# Shaping a nanobody interface, substitution by substitution

The target is an IrrE N-terminal-like domain-containing protein from Prokaryotic dsDNA virus sp.

Target sequence: MKQLYHWEIQSIIDSYDLESIYFITDSSRLKGQYIAEDDAIILNPKQTKKEFTLSLLHEICHALDCKKLGVTKYLKKYNQASQIALHNGLDFYNDNKWEIRAEKFAHREYKLLKFNKKEK

Starting nanobody binder, numbered sequentially rather than by an antibody scheme: QVQLVESGGGLVQPGGSLRLSCAASGFNLDYVLINWYRQVPGQGLEWVTSIASDDDDLYADSVKGRFTVSRDNPKSTVSLQMNSLKPEDTGVYYCMAFYGPLREDAHWGQGTQVTVSS

A model of the two together, with the target as the first chain:
């Protein structure tokens, strides 16, 4: 299965108005990561094309939310959501509303990318 | 390298107090969610309390009013003051650091034993 080229990744990022985002691949990570202080996305390239694209879109959602709120406010609200999940006996990551939001965003936007590609 | 080290555990009689400490190295406590968990025999791992960088703290119902969590960022430590201890508070206490969307991994300390018994 063929992986995305770097220019394809950048094209996807650019379509979301994320003008200064920095992108890195790193096979030592589990899936992906958004680093708010550096405005950077790091993805593990050892994923299928579909998994990699979904991971990219997941981290783009974090970047968009961080851009809207600012780094300090975004990280504070993220930690509060993890505390609420823990208080409710749930998982601090998987049940964090910002992670649920990013996963829903990723699947929705993935469908839109596939829909647009059939115009080729 | 990120490292968390718990200390202050021990044997205490019911009604007594202990103060646990979690020393962090290799990262900044800003924007970090620090958690205390305990492993109680037969119950698995139980969340006890958390504290965010802006002093937002939450407690499990079973410890609320008895336990107090606090931060000392210049010393890179988080403390857990445990008062009015009960036999059911016996367990291994772990601190855990989680830094939101920057890292998907939690960093755990080695644990410290707390025993509440006559």
């Amino acid at each position: 299965m063929k992986q995305l080229y770097h220019w394809e990744i950048q094209s996807i990022i650019d379509s979301y108005d994320l003008e200064s985002i920095y992108f890195i691949t790193d096979s030592s990570r589990l899936k992906g990561q958004y680093i708010a202080e550096d405005d950077a996305i790091i993805l593990n390239p050892k994923q299928t094309k579909k998994e990699f694209t979904l991971s990219l879109l997941h981290e783009i959602c974090h970047a968009l939310d961080c851009k809207k709120l600012g780094v300090t406010k975004y990280l504070k609200k993220y930690n509060q959501a993890s505390q609420i999940a823990l208080h409710n006996g749930l998982d601090f990551y998987n049940d964090n509303k910002w992670e649920i939001r990013a996963e829903k965003f990723a699947h929705r936007e993935y469908k839109l990318l596939k829909f647009n590609k059939k115009e080729k | 390298q990120v490292q968390l080290v718990e200390s202050g555990g021990g044997l205490v009689q019911p009604g007594g107090s202990l103060r646990l400490s979690c020393a962090a190295s290799g990262f900044n406590l800003d924007y970090v969610l620090i958690n205390w968990y305990r492993q109680v025999p037969g119950q698995g791992l139980e969340w006890v309390t958390s504290i965010a960088s802006d002093d937002d703290d939450l407690y499990a119902d079973s410890v609320k009013g008895r336990f107090t969590v606090s931060r000392d960022n210049p010393k890179s430590t988080v403390s857990l003051q445990m008062n009015s201890l009960k036999p059911e508070d016996t367990g291994v206490y772990y601190c855990m650091a989680f830094y939101g969307p920057l890292r998907e991994d939690a960093h755990w300390g080695q644990g410290t034993q707390v025993t509440v018994s006559s």

All structures and binding changes here are computed by a prediction model, not measured.

## 1. L33T + I51L + D56N

Think of L33T + I51L + D56N as a predicted downgrade to binding. In the starting binder, L33 of CDR1 rests against target Q83, while I51 of CDR2 only grazes it. Binder D56, also in CDR2, hydrogen-bonds to target Q80 and makes a backbone hydrogen bond with Q83. The variant cannot be placed reliably on the target, so its contacts are unknown. Disturbing the surroundings of Q83 may be costly, but no single substitution can be blamed.

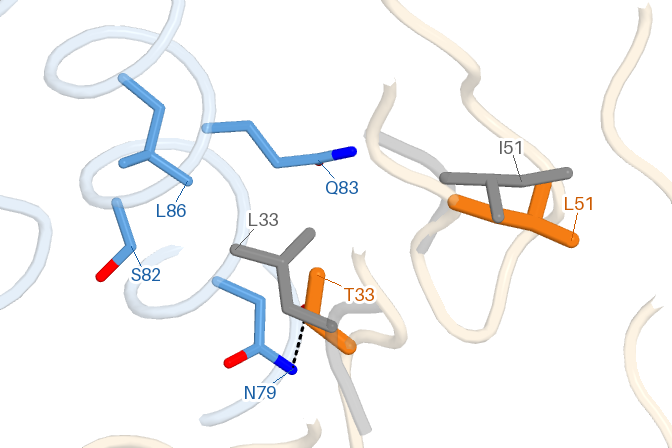
L33T and I51L near target N79, S82, Q83 and L86, with old side chains gray, new ones orange and target residues blue. Here and below, any dashes link polar atoms that lie close in one sampled model; only those that persist from model to model count as bonds in the text.

## 2. Y31R + G100P + P101L

For Y31R + G100P + P101L, the predicted call is better binding. Binder position 31, in CDR1, trades a tyrosine lying against target L75 for an arginine that forms a salt bridge with target E37. In CDR3, P100 settles against target Y78 and N79, which glycine hardly reached. Binder L101 keeps the proline's contacts with target Y74 and Y78, loses H62, and adds a backbone hydrogen bond with Y78.

Elsewhere, binder D56 gains a salt bridge with target K76, and binder F98 leaves target Y78 and picks up S82 and L86. Charge pairing and a stiffer loop are both plausible contributors, though the credit belongs to the set. All three substitutions enter the running best.

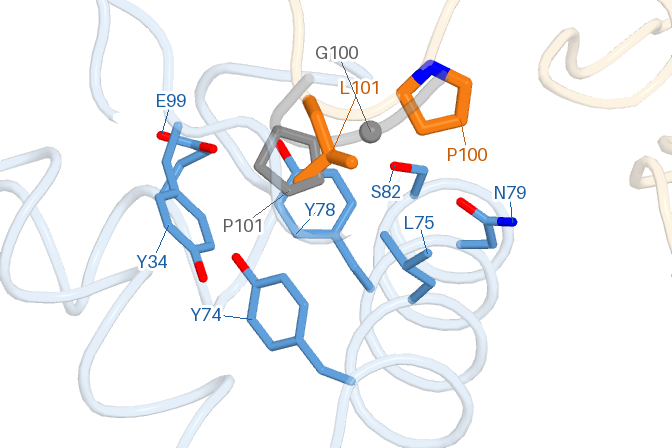
P101L and G100P beside target Y74, L75, Y78 and N79.

## 3. L33W

Judged against the running best, L33W is predicted to confer greatly diminished binding. The binder's leucine sits against target Q83, and with tryptophan there the model finds no dependable arrangement of the complex. The large, rigid indole probably does not fit against this helix. Leucine stays.

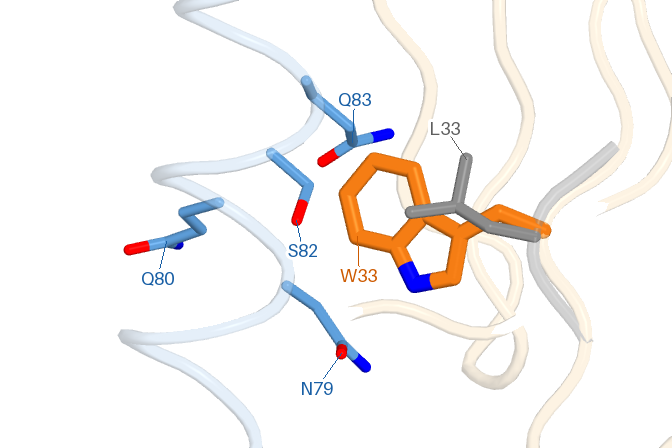
L33W laid onto the earlier design's pose, near target N79, Q80, S82 and Q83.

## 4. R103T

R103T in the binder's CDR3 strengthens predicted binding. The arginine touches target Y93 and hydrogen-bonds to N94, but it also holds a positive charge close to target K31. Threonine keeps the Y93 contact and gives up both the hydrogen bond and the charge, which suggests that relieving repulsion is worth more than that bond. Farther away, binder D61 gains a hydrogen bond to target H87, and binder L33 reaches target N79 as P100 lets go of it. T103 is carried forward.

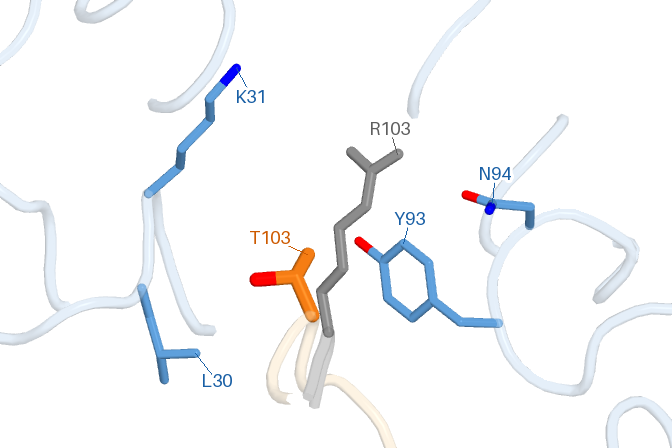
R103T near target L30, K31, Y93 and N94.

## 5. Y59T + T103N

For the Y59T + T103N variant, we'd expect binding to be stronger than the running best's. Binder position 59, in CDR2, only brushes target H87 with either residue. At binder position 103, asparagine lies against target Y93 as threonine does, and is likewise uncharged. The contacts do not explain the gain or show which substitution supplies it. Both join the running best.

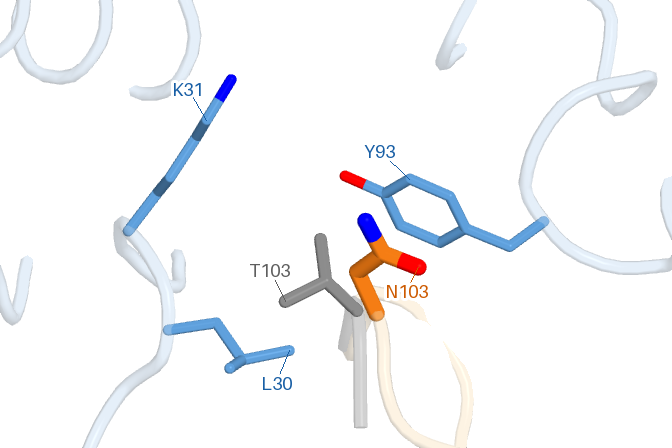
T103N beside target L30, K31 and Y93.

## 6. D56G + L101F + L102S

If D56G + L101F + L102S is introduced, binding is predicted to weaken sharply. Binder G56 loses the aspartate's salt bridge with target K76 and its hydrogen bonds with Q80 and Q83. Binder L101, by now touching target H62 as well as Y74 and Y78, becomes a phenylalanine that also reaches Y34 and L75. Binder position 102 meets target Q33 as either leucine or serine.

The whole binder shifts, and its R31 pairs with target D38 instead of E37. The ring's wider reach evidently cannot make up for what the set loses, and the missing aspartate is a reasonable suspect. The running best is unchanged.

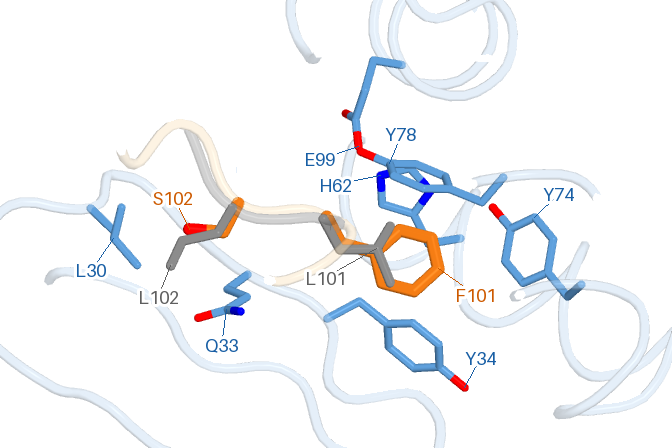
L101F and L102S among target Q33, Y34, H62, Y74 and Y78.

## 7. D57L + F98Y + L102W

Think of D57L + F98Y + L102W as a downgrade to modelled binding. Binder position 57 stays at the fringe of target Q83, and binder W102 meets target Q33 much as leucine does. The clearest change is at binder position 98, where phenylalanine lies against target S82, L86 and F92. Tyrosine keeps F92 but exchanges S82 and L86 for Y78, to which it hydrogen-bonds. Binder D56 also loses its salt bridge with target K76. The hydroxyl may draw the ring out of a better seat, although it is not tested alone. None of these substitutions is kept.

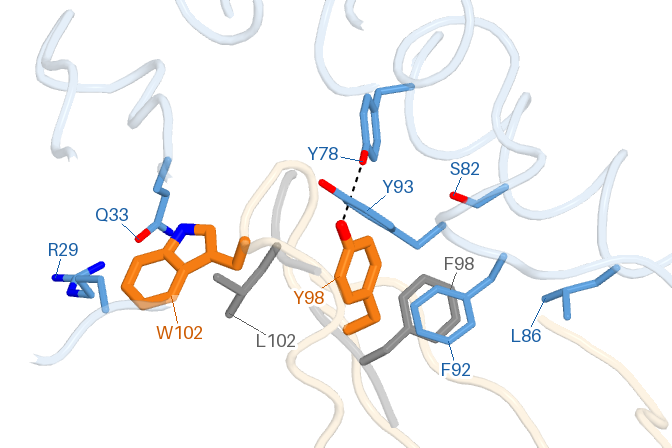
F98Y and L102W with target Q33, Y78, S82, L86 and F92.

## 8. F98W

For F98W, the predicted call is much worse binding. Like tyrosine, the binder's tryptophan keeps target F92 but leaves S82 and L86, lying instead against Y78 and Y93. Binder L33 also loses target N79. Because this substitution comes alone, it shows that aromatic character is not sufficient here: the site appears to suit the size and shape of phenylalanine, which stays.

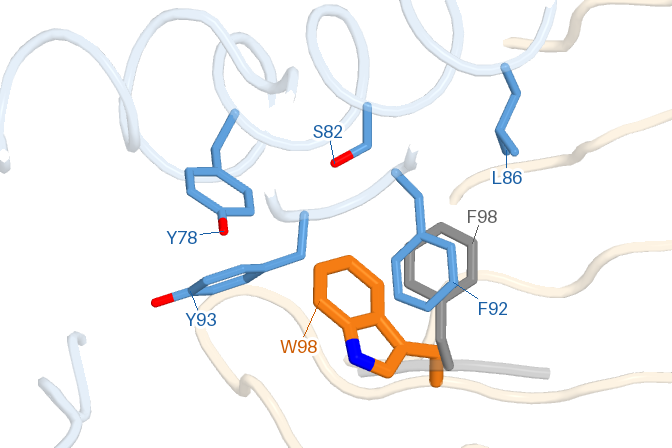
F98W among target Y78, S82, L86, F92 and Y93.

## 9. L33F + E104A

Judged against the running best, L33F + E104A confers far weaker predicted binding. Binder F33 touches target N79 and Q83, just as leucine does. However, binder S50 no longer rests against Q83, and binder D56 loses its hydrogen bond to target Q80. Binder position 104 makes only glancing contact before and after. As with L33W, extra bulk may crowd the target helix, though E104A could contribute. The pair is dropped.

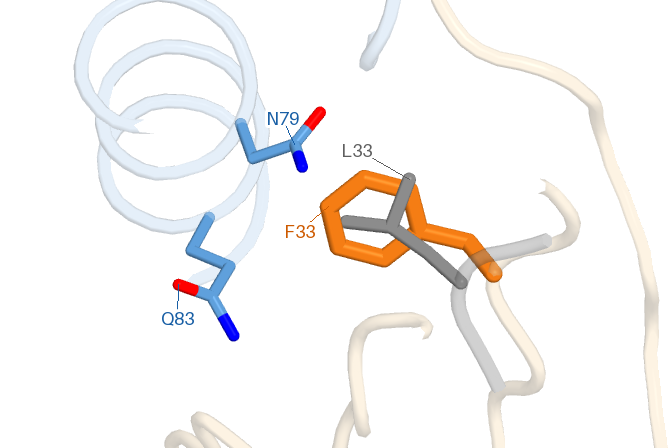
L33F beside target N79 and Q83.

## 10. L58I + N103G

L58I + N103G in the binder weakens computed binding. In CDR2, isoleucine preserves the leucine's contacts with target Q83 and H87. Binder G103, lacking a side chain, all but loses target Y93. New contacts elsewhere, including binder E104 against Y93, do not rescue the variant. The lost side chain or a looser CDR3 could be responsible, but the two substitutions are not separated, and neither is retained.

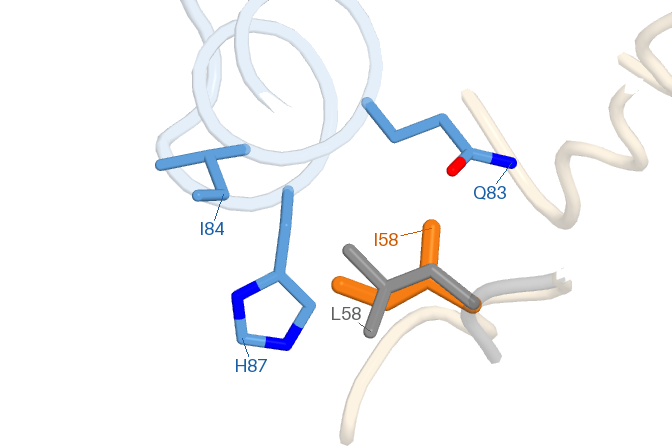
L58I near target Q83, I84 and H87.

## 11. F98W + L102F + A106I

For the F98W + L102F + A106I variant, we'd expect binding to be far weaker than the running best's. Binder W98 keeps target S82 this time, but again leaves L86 and picks up Y78 and Y93. Binder F102 extends from target Q33 to I35, and binder I106 touches target F92 as alanine does. Meanwhile, binder L101 loses its backbone hydrogen bond with target Y78. F98W is damaging by itself, so it may account for this result, and the added hydrophobic bulk does not offset it. The running best stands.

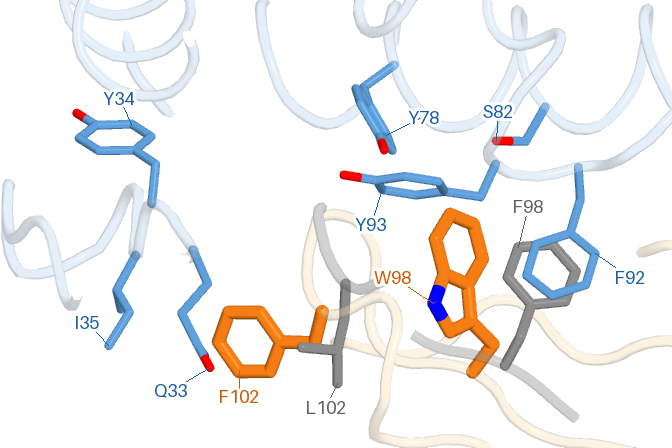
F98W and L102F with target Q33, I35, Y78, S82, F92 and Y93.

## 12. N35D + S50T + L101Q

If N35D + S50T + L101Q is introduced, predicted binding falls steeply. In the running best, binder N35 is only just in reach of target L86, binder S50 hydrogen-bonds to target Q83, and binder L101 nestles among target H62, Y74 and Y78. The variant yields no trustworthy complex. A charge near L86, a branched side chain beside Q83, or a polar amide among the rings could each be unfavorable. All three are set aside.

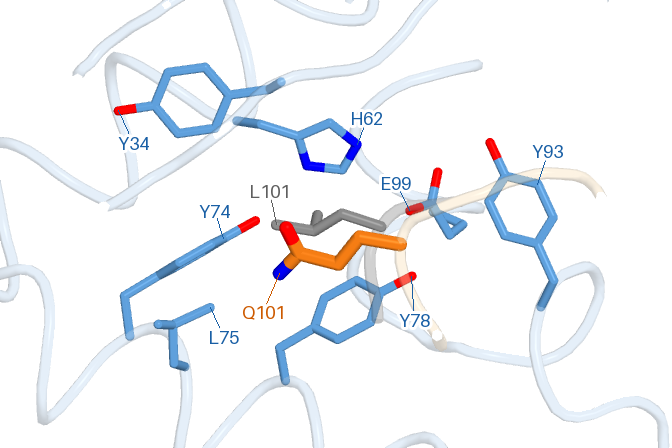
L101Q laid onto the earlier design's pose, near target H62, Y74 and Y78.

## 13. T59Y + F98L + N103W

Think of T59Y + F98L + N103W as a major downgrade to predicted binding. Binder Y59 makes a backbone hydrogen bond with target H87, and binder W103 touches target L30 as well as Y93. Binder L98, however, holds only target F92, losing S82 and L86, and the salt bridge from binder D56 to target K76 disappears. Leucine may be too small to span the site that phenylalanine fills, though the other substitutions, including the reversal at position 59, may share the blame. The variant is discarded.

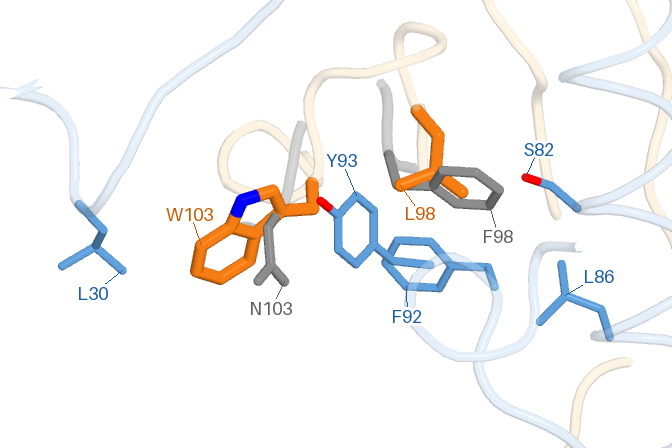
N103W and F98L near target L30, S82, L86, F92 and Y93.

## 14. N103R

For N103R, the predicted call is worse binding. The binder's arginine keeps target Y93 and adds L30, but brings a positive charge back beside target K31. This mirrors R103T and supports the inference that repulsion outweighs the extra contact. Asparagine stays.

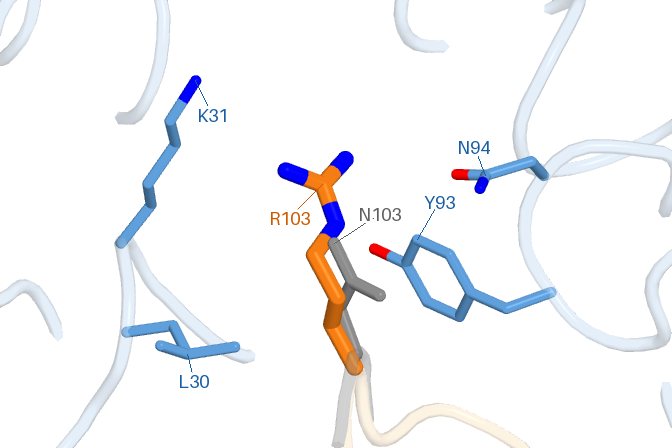
N103R beside target L30, K31, Y93 and N94.

## 15. F98W + N103R + E104G

Judged against the running best, F98W + N103R + E104G is expected to confer much poorer binding. Binder W98 again exchanges target S82 and L86 for Y78 and Y93. Binder R103 hydrogen-bonds to Y93, with no close approach to target K31 evident this time. Binder G104 makes no lasting target contact, and binder A106 loses target F92. F98W and N103R are each unfavorable alone, so the result says little about E104G. Nothing is carried forward.

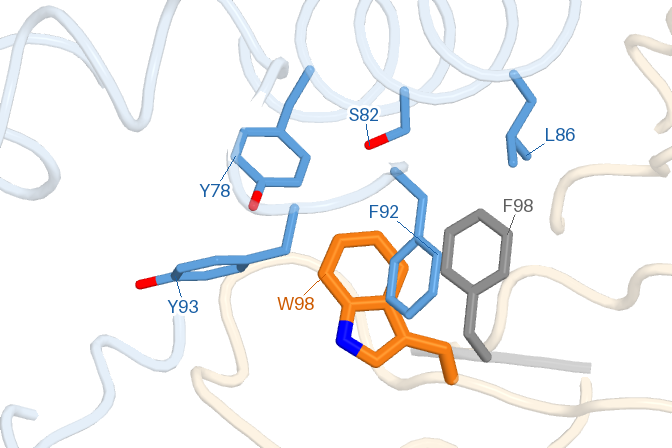
F98W with target Y78, S82, L86, F92 and Y93.

## 16. L58V

L58V in the binder leaves predicted binding about as it is. Valine touches target Q83 and H87, as leucine and isoleucine do, so this position seems to tolerate a smaller, branched side chain. That hints that N103G was the costlier partner of L58I. With no clear gain, leucine remains.

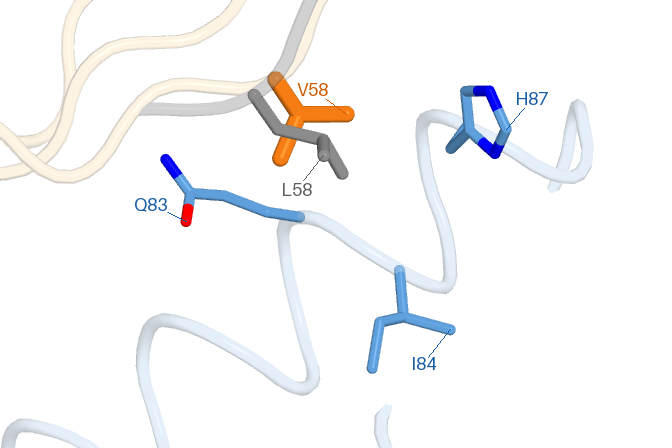
L58V near target Q83, I84 and H87.

## The final design and what this target wants

The best design overall is variant 5, which differs from the start by Y31R + Y59T + G100P + P101L + R103N. Its predicted binding is far better than the starting binder's, and its interface is modelled with confidence.

Final sequence: QVQLVESGGGLVQPGGSLRLSCAASGFNLDRVLINWYRQVPGQGLEWVTSIASDDDDLTADSVKGRFTVSRDNPKSTVSLQMNSLKPEDTGVYYCMAFYPLLNEDAHWGQGTQVTVSS

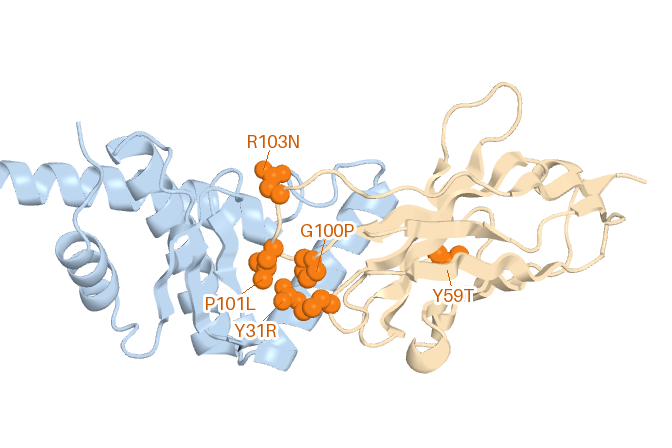
The whole final complex, with the target pale blue, the binder pale orange and the side chains that differ from the start shown as orange spheres.

The predictions favor a closely fitted hydrophobic CDR3. Binder F98 spans target S82, L86 and F92, and every variant that replaces it loses L86 and fares worse. Binder P100 and L101 lie against target Y78, with L101 also reaching H62 and Y74, though their benefit is seen only together with Y31R. At binder position 103, a modest, neutral polar side chain is favored beside target Y93.

Along the target helix from K76 to H87, the favored binder keeps leucine at 33 and serine at 50 against Q83, with W47 and an aliphatic residue at 58 meeting H87. Complementary charges accompany this fit: binder D54 and D56 pair with target K76, and binder R31 with target E37.

The clearest things to avoid, according to the predictions, are tryptophan at binder position 33 or 98 and arginine at 103, near target K31. Combined substitutions also caution against other replacements of binder L33, D56, F98 or L101. On this target, the model appears to favor side chains that fit over those that simply reach farther.